User: A single tryptophan stands out in a largely hydrophobic site on caffeoyl-CoA O-methyltransferase from asterids. What does this site want from a 66-residue minibinder?

Target: MYENIMQIIAIDLDRDAYEMGLPIIKKANIEHKINFIQSSALSALDEILNKNDNRGSFDFAFIDADKVSYQKYHERMLELVKVGGIMVYDNTLWFGTVAMPEECVKEIMKPNRQHIIEFNKFLAADTRVQISLVPIGDGITICWRL

Starting binder: QGGHDYVLIKFPLFNKEMWSKQITAYIEVFKAYEGEENFTSEKGAEMIWELLVKFNDIDEEAKANQ

Modelled complex:
């Protein structure tokens, strides 16, 4: 049985981003619920997966990382997040460019645009999840693990 | 750029009612930042931490109703 408290693992290469939130976290009295890991995403996720007790044990995941690796993150999330759980991918409209003709897209946007287009196709065909694209901000895709 | 690369959460109470509240909170937080086209690392971190605080409030309310 779990300790009957919410448990959070937060992973970011940028410790400063975590530390900017510390006043908010401390005021809300949730700092003790957070285990911050300063690491690349793939390395941290593989280490978490290395412990069998973590497999299928998470209820919710939020992903906002390098777009080229989203499929790799998705495969790891499917092992970590339980059936009935939720995975949320940020930036899945990539500044709206996924809906534009390629010739209208600035060159600097094209690499991540292509990665996101390919990821969106992959998700739409993935029978292990049911998805909903919500067009707020830079697009979010909500995945329910089946 | 939203602050953190990813966040994994275990909720002690997780069912359809709870995830509906959690998704609603997620959407509400992100809609509040919808007009922020120039997200800084600070804004991204603030948004994510506000979301985590809302998740905690939802969890604590559910436990109080147990």
């Amino acid at each position: 049985m779990y300790e009957n408290i919410m448990q959070i693992i937060a992973i970011d290469l940028d410790r400063d981003a975590y530390e900017m939130g510390l006043p908010i976290i401390k005021k809300a009295n949730i700092e003790h619920k957070i285990n911050f890991i300063q690491s690349s995403a793939l390395s941290a996720l593989d280490e978490i997966l290395n412990k069998n007790d973590n497999r299928g044990s998470f209820d919710f995941a939020f992903i906002d990382a390098d777009k080229v690796s989203y499929q790799k993150y998705h495969e790891r999330m499917l092992e970590l997040v339980k059936v009935g759980g939720i995975m949320v991918y940020d930036n899945t409209l990539w500044f709206g460019t996924v809906a534009m003709p390629e010739e209208c897209v600035k060159e600097i946007m094209k690499p991540n645009r292509q990665h996101i287009i390919e990821f969106n196709k992959f998700l739409a065909a993935d029978t292990r999840v049911q998805i909903s694209l919500v067009p707020i901000g830079d697009g979010i895709t909500i995945c329910w693990r089946l | 750029q939203g602050g953190h690369d990813y966040v994994l959460i275990k909720f002690p109470l997780f069912n359809k009612e709870m995830w509906s509240k959690q998704i609603t909170a997620y959407i509400e937080v992100f809609k509040a930042y919808e007009g922020e086209e120039n997200f800084t690392s600070e804004k991204g971190a603030e948004m994510i931490w506000e979301l985590l605080v809302k998740f905690n409030d939802i969890d604590e309310e559910a436990k109080a109703n147990q």

Expert: Each mutation can be compared with the baseline, the best design so far. All structures and binding outcomes here are computed, not measured.

User: The first round is K10Q. Binder K10, on the strand, pairs backbones with target Q7 and lies against S57 and F58. Would the variant be preferred over the baseline?

Expert: No, the baseline is predicted to bind better. The variant has no reliable pose, so its contacts are unknown. Lysine's length or charge may matter here.

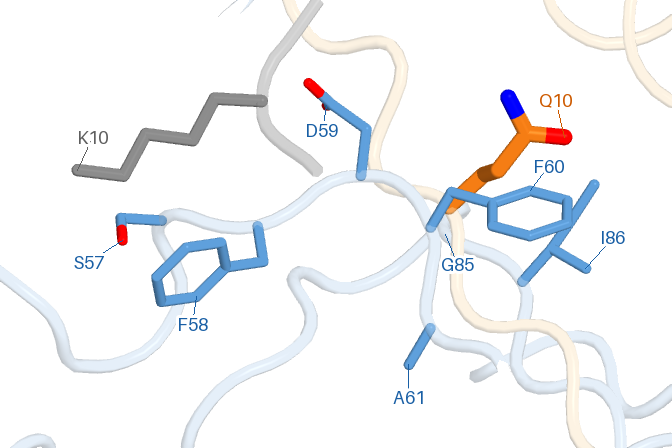
K10Q is overlaid on the baseline pose, with the old side chain gray, the new one orange and target residues, including S57, F58 and D59, blue. Throughout, dashed lines are the polar contacts of just the one model drawn; only those that persist from model to model count as bonds in the text.

User: Does K10I with P12M weaken binding? Binder P12 sits in the loop after the strand, against target N4, I5 and M6.

Expert: Yes, in the prediction it does, and the binder's placement becomes uncertain. Losing lysine or the rigid proline could be responsible.

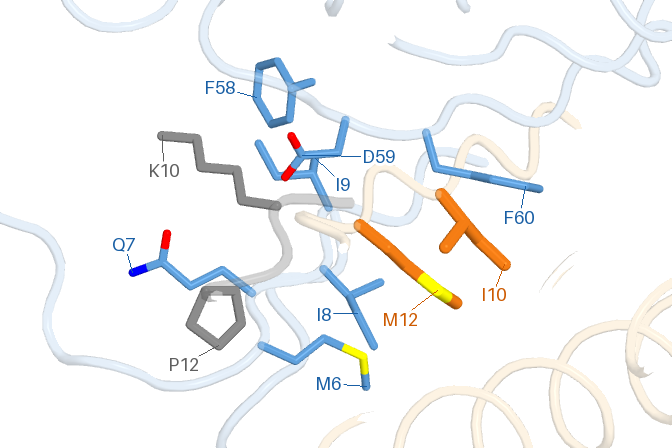
K10I and P12M are laid onto the baseline pose near target M6, Q7 and F58.

User: Could E42Q with N56H weaken the interaction? On the binder's second helix, E42 touches target M20, while N56 meets target M6 and I30 and hydrogen-bonds to K33.

Expert: Yes, weaker binding is expected. No dependable pose emerges. Removing a negative charge or disturbing asparagine's hydrogen bond might hurt, but this round cannot separate them.

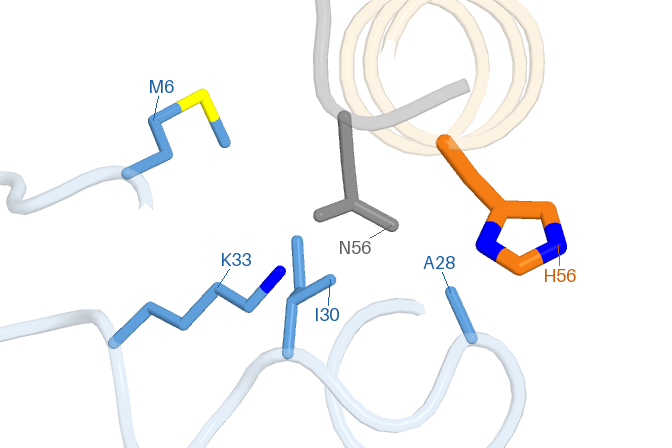
N56H is overlaid on the baseline pose beside target M6, I30 and K33.

User: Binder I9 bonds through its backbone to target D59 and F60 and nestles among M6, I8 and F60. Hypothetically, would I9W make binding worse or better?

Expert: Worse, by prediction. The binder has no clear placement, perhaps because tryptophan is too bulky for this enclosed strand position.

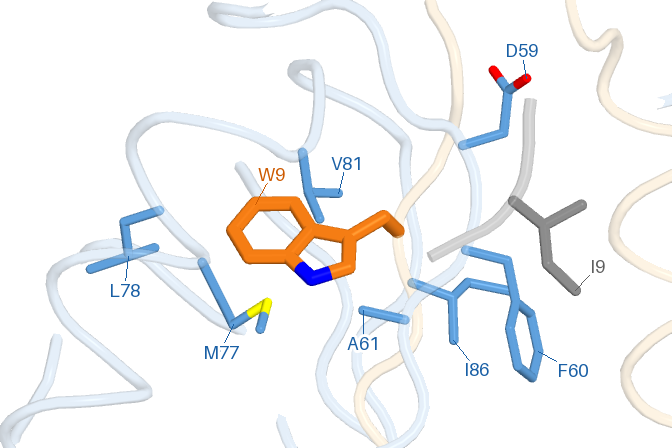
I9W is laid onto the baseline pose near target F60, A61 and M77.

User: Would E42I alone, changing the binder residue against target M20, be preferred over the baseline?

Expert: No, modelled binding favors the baseline. Isoleucine might seem a natural partner for methionine, but there is no trustworthy pose to inspect. The acidic side chain may help, or isoleucine may suit the helix poorly.

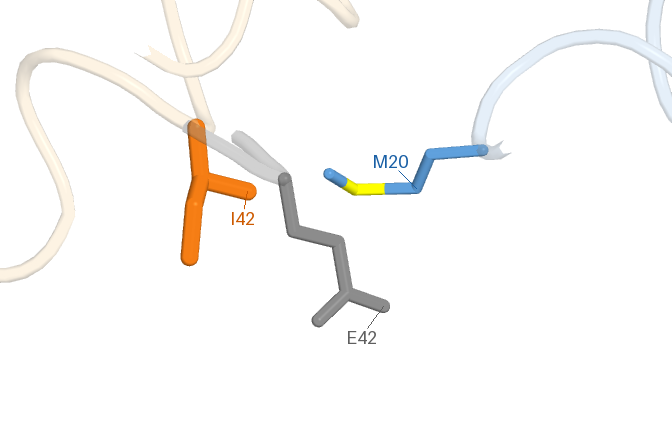
E42I is shown beside target M20.

User: Binder F55, on the second helix, rests against target F60. Does F55I weaken binding?

Expert: Yes, it is predicted to, leaving the pose unresolved. Isoleucine branches right next to the backbone, which may be awkward at this helical position.

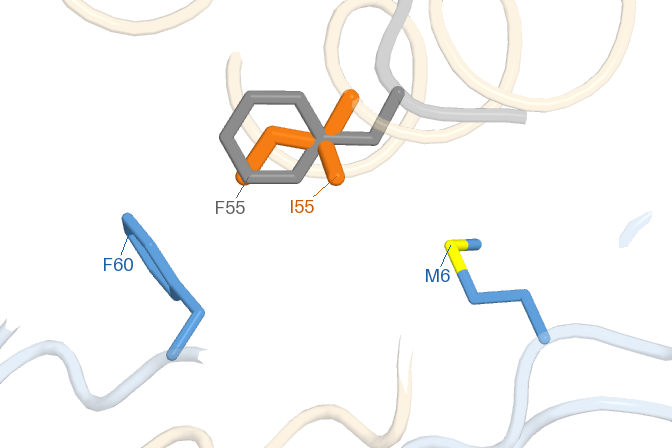
F55I appears with target M6 and F60.

User: Binder Y6, on the strand, pairs backbones with target I11 and contacts I11, A41 and I63. Could Y6I weaken the interaction?

Expert: Unlikely; it is expected to strengthen it, and Y6I joins the baseline. Isoleucine keeps those contacts and adds target L45, Y73 and M77. This greasy pocket probably prefers a fully nonpolar side chain to one carrying a hydroxyl.

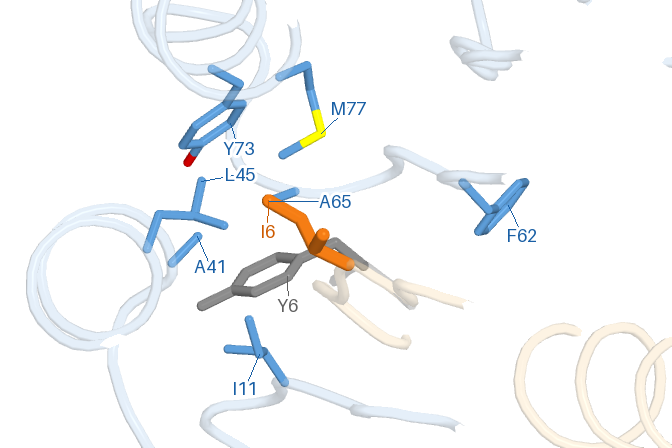
Y6I is shown among target I11, A41, L45, Y73 and M77.

User: Binder K63, late in the second helix, sits near the like charge of target K33. Would K63S make binding worse or better?

Expert: Far worse, in the prediction, with no reliable pose. Removing a repulsion ought to help, so that contact doesn't explain the result. Serine's weak helix preference is one possibility.

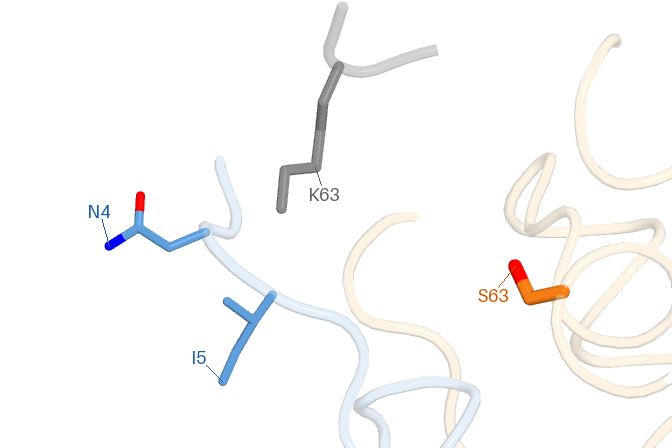
K63S is overlaid on the baseline pose near target N4 and I5.

User: Binder H4, in the loop before the strand, only grazes target I11, D12, L13, D64 and A65. Would H4I be preferred over the baseline?

Expert: Yes, it is predicted to bind better and is carried forward. Isoleucine settles against target A17, and binder D5 gains a backbone hydrogen bond to target D12. Binder I6 and E34 lose touch with target Y73 and I136, respectively, but firmer anchoring of the strand's start may outweigh that.

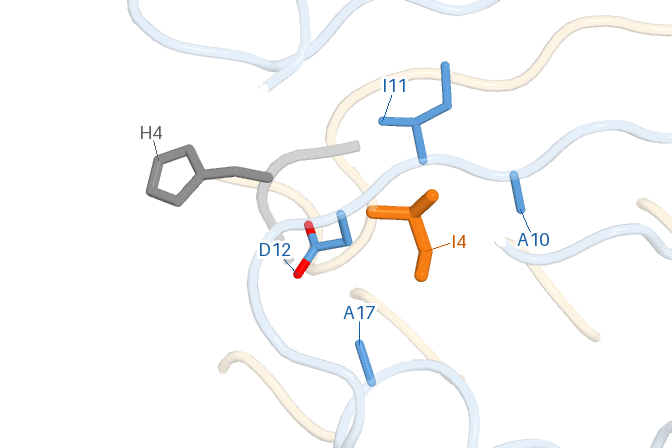
H4I is shown near target I11, D12 and A17, with the old binder laid onto the new pose.

User: Binder L8, midway along the strand, pairs backbones with target I9 and touches F58, A61 and M77. Does L8P weaken binding?

Expert: Yes, computed binding falls sharply, and no convincing pose remains. Proline lacks a backbone amide hydrogen and restricts the chain's shape, so it probably disrupts strand pairing.

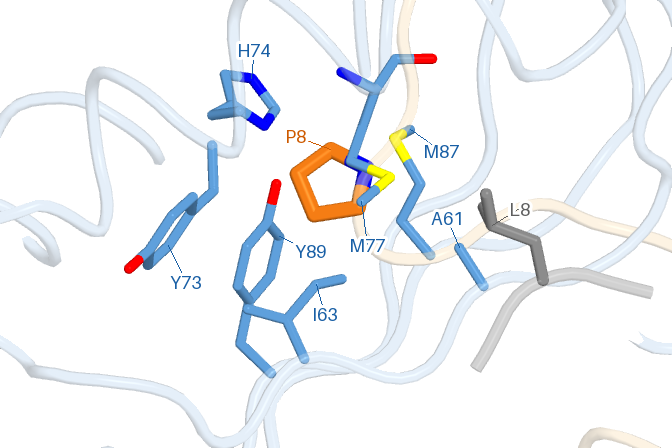
L8P is laid onto the baseline pose near target A61, I63 and M77.

User: Could F55L weaken the interaction, given that the binder's ring lies against target F60?

Expert: Unlikely; predicted binding stays similar, and the baseline keeps F55. Leucine only brushes target M6, while binder Y26 and E34 pick up target I86 and I136, respectively. The ring seems dispensable, and leucine may fare better than isoleucine because it fits helices more readily.

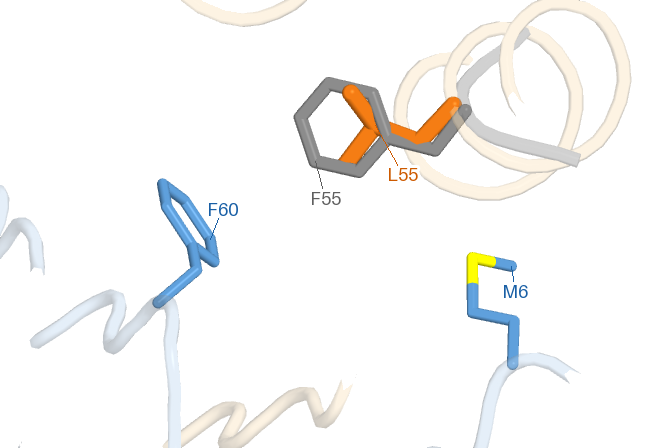
F55L appears beside target M6 and F60.

User: Binder W19, on the first helix, leans on target I86 and the site's tryptophan, W144. Hypothetically, would W19K make binding worse or better?

Expert: Better, as modelled, so W19K enters the baseline. Lysine gives up target W144, keeps I86 and hydrogen-bonds to the backbone of G84. A flexible hydrocarbon stem with a charged tip plausibly suits a spot offering both nonpolar surface and a backbone carbonyl.

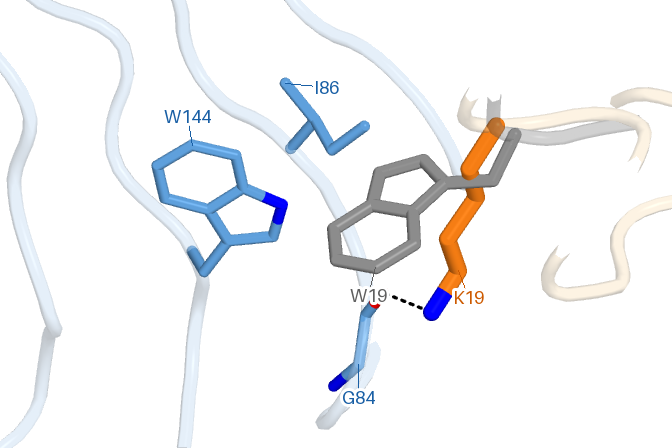
W19K is shown with target G84, I86 and W144.

User: Binder F30, also on the first helix, contacts target D90, I136, G137 and I140. Would F30Y be preferred over the baseline?

Expert: No; neither is predicted to bind better, so F30 stays. Tyrosine keeps those contacts and hydrogen-bonds to target D90. That bond may only repay the cost of taking both polar groups out of water.

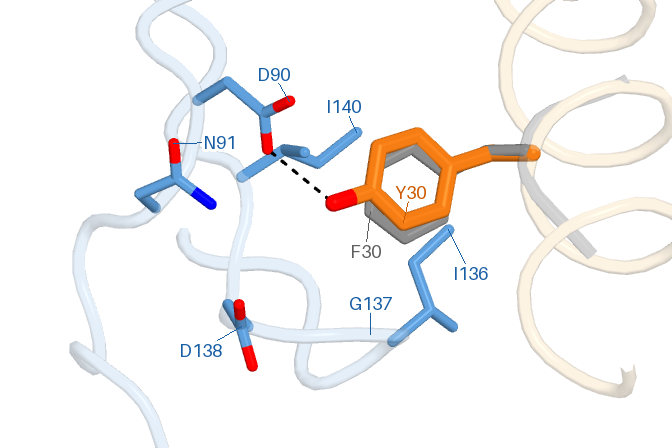
F30Y appears among target D90, I136, G137 and I140.

User: Does L8I with N56W weaken binding? Binder L8 pairs with target I9 and meets F58, A61 and M77; binder N56 touches target M6 and I30 and bonds to K33.

Expert: Yes, predicted binding is much weaker. Binder I8 preserves leucine's contacts, and W56 touches asparagine's partners but loses the hydrogen bond. Binder V7 also loses its packing against target F62. Both variants replacing N56 fare worse, which suggests its small amide matters, though neither isolates it.

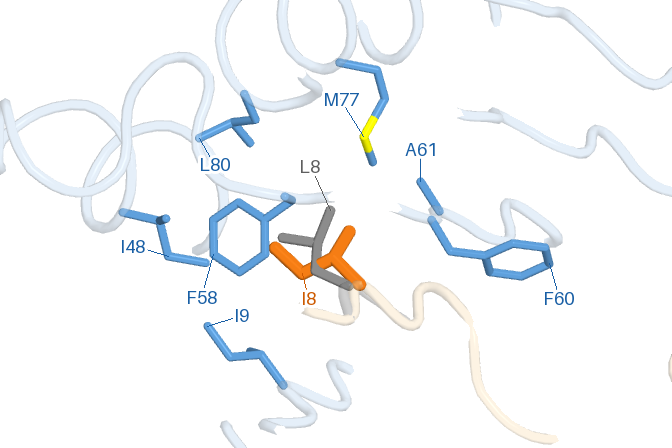
L8I is shown among target I9, F58, A61 and M77.

User: Could Q22I with Y26V weaken the interaction? On the binder's first helix, Q22 has no steady partner, while Y26 touches target F62, V88 and I140.

Expert: Unlikely; the pair is predicted to strengthen it, and both are kept. Each new side chain contacts target F60, while binder F11 leaves that ring and binder I27 shifts from target I136 to I142. Two compact nonpolar residues may seat the helix better, but neither can be credited alone.

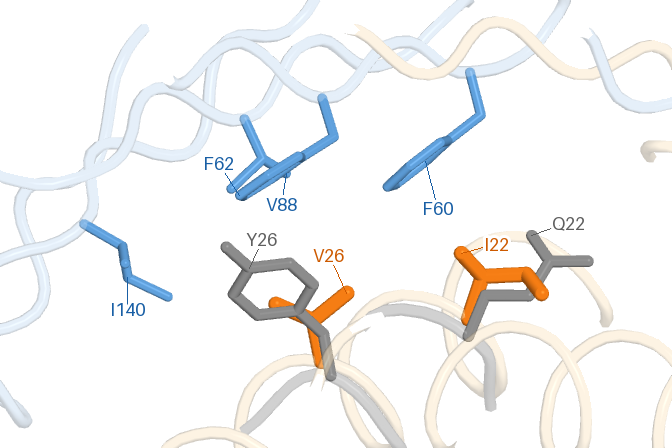
Q22I and Y26V appear with target F60, F62, V88 and I140.

User: Binder K19 bonds to target G84 and touches I86, while binder E42 now only skims target M20. Would K19R with E42D make binding worse or better?

Expert: Neither, by prediction, so the baseline stands. Arginine retains lysine's contacts and adds target W144, and aspartate still skims M20. Both mutations conserve charge, which may explain the tolerance.

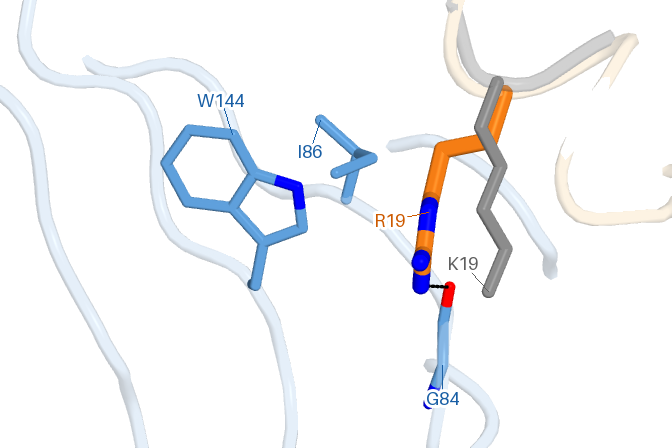
K19R is shown beside target G84, I86 and W144.

User: Binder D5, on the strand, makes backbone hydrogen bonds with target I11, D12, D64 and A65, but sits near D12's negative charge. Would D5Q be preferred?

Expert: No; computed binding is about equal, and D5 remains. Glutamine removes the like-charge pairing and keeps the bonds, suggesting that the backbone matters more here than the charge.

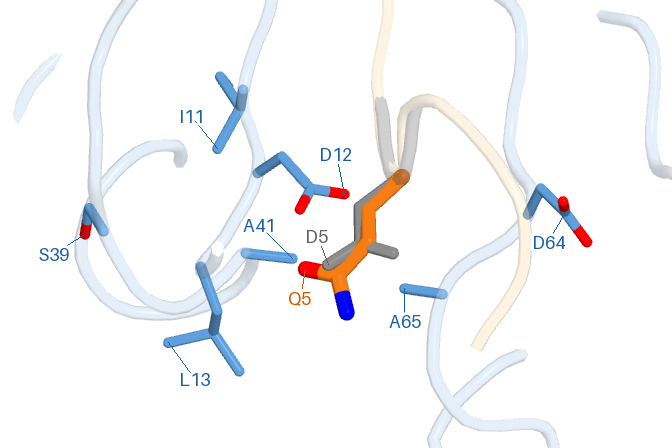
D5Q appears among target I11, D12, D64 and A65.

User: Binder E34, on the first helix, makes glancing contact with target I136 and G137. Does E34P weaken binding?

Expert: No, modelled binding looks unaffected, and E34 is retained. Proline has no steady target contact, while binder I27 and K31 pick up target I136. This position may be peripheral enough to tolerate a local distortion.

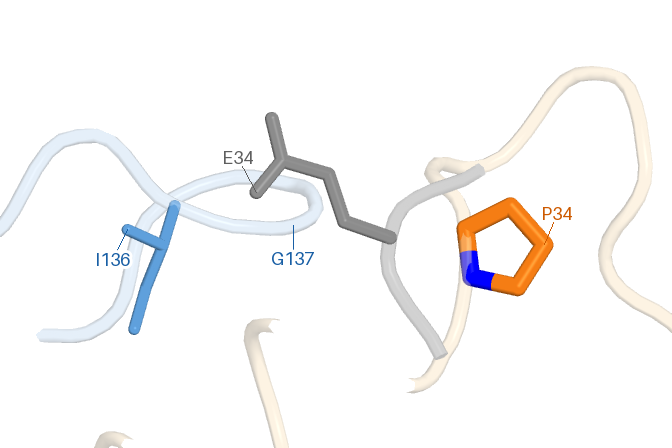
E34P is shown near target I136 and G137.

User: Could I6F with F11I weaken the interaction? Binder I6 fills the pocket of target I11, A41, L45, I63 and M77. Binder F11, in the loop, touches target M6 and D59.

Expert: Unlikely; binding is expected to stay similar, and neither mutation is kept. Binder F6 trades target A41 for Y73, while binder I11 loses target M6 but preserves a backbone bond to target D59. The pocket apparently accepts a ring, consistent with tyrosine's hydroxyl being the drawback, though the two mutations could offset each other.

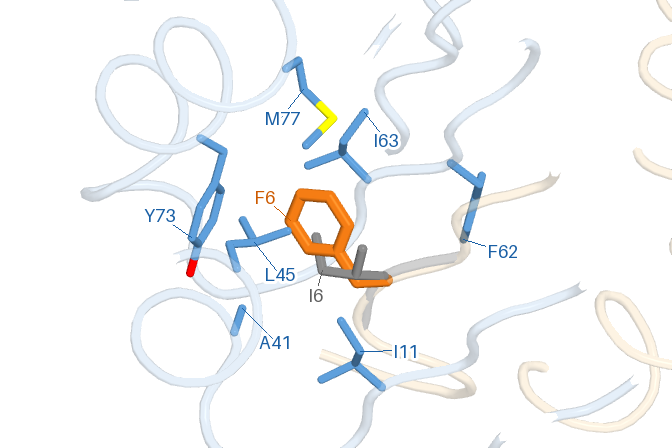
I6F appears among target I11, L45, I63, Y73 and M77.

User: Which design ranks best overall?

Expert: The one carrying H4I, Y6I, W19K, Q22I and Y26V. It is predicted to bind far better than the start, with a confidently modelled interface.

Its sequence: QGGIDIVLIKFPLFNKEMKSKIITAVIEVFKAYEGEENFTSEKGAEMIWELLVKFNDIDEEAKANQ

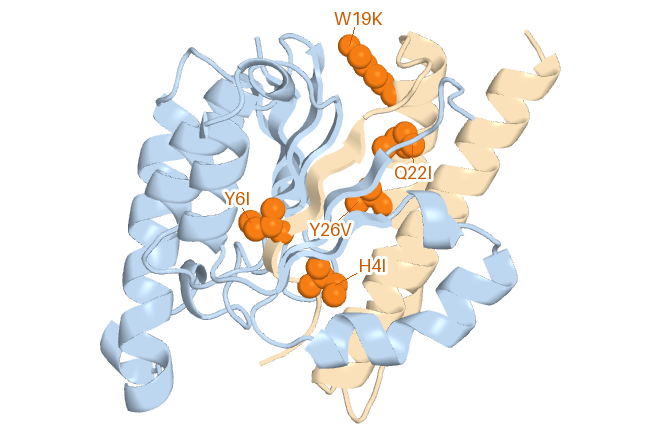
The whole final complex is shown with the target pale blue, the binder pale orange and side chains that differ from the start as orange spheres.

User: So what does this target want from a binder?

Expert: The predictions favor a strand, binder positions 5 to 10, whose backbone bonds to the target on both sides, along Q7 to I11 and D59 to A65. On the binder, they favor isoleucine at 4 just ahead of that strand, a fully nonpolar side chain at 6, leucine at 8, isoleucine at 9 and lysine at 10.

On the first helix, compact hydrophobic residues at 22 and 26 are favored together over target F60, with a long, positive side chain at 19 reaching the backbone of target G84. Either phenylalanine or tyrosine serves at 30. On the second helix, binder W49, never varied, covers target Y18, G21, I24 and I25, while binder N56 and E60 offer target K33 a hydrogen bond and a salt bridge. An acidic residue at binder 42 and lysine at 63 are also favored, for reasons the contacts leave unclear.

The predictions argue against proline at binder position 8, tryptophan at 9, isoleucine at 42 or 55, serine at 63 and, less certainly, an aromatic ring at 56.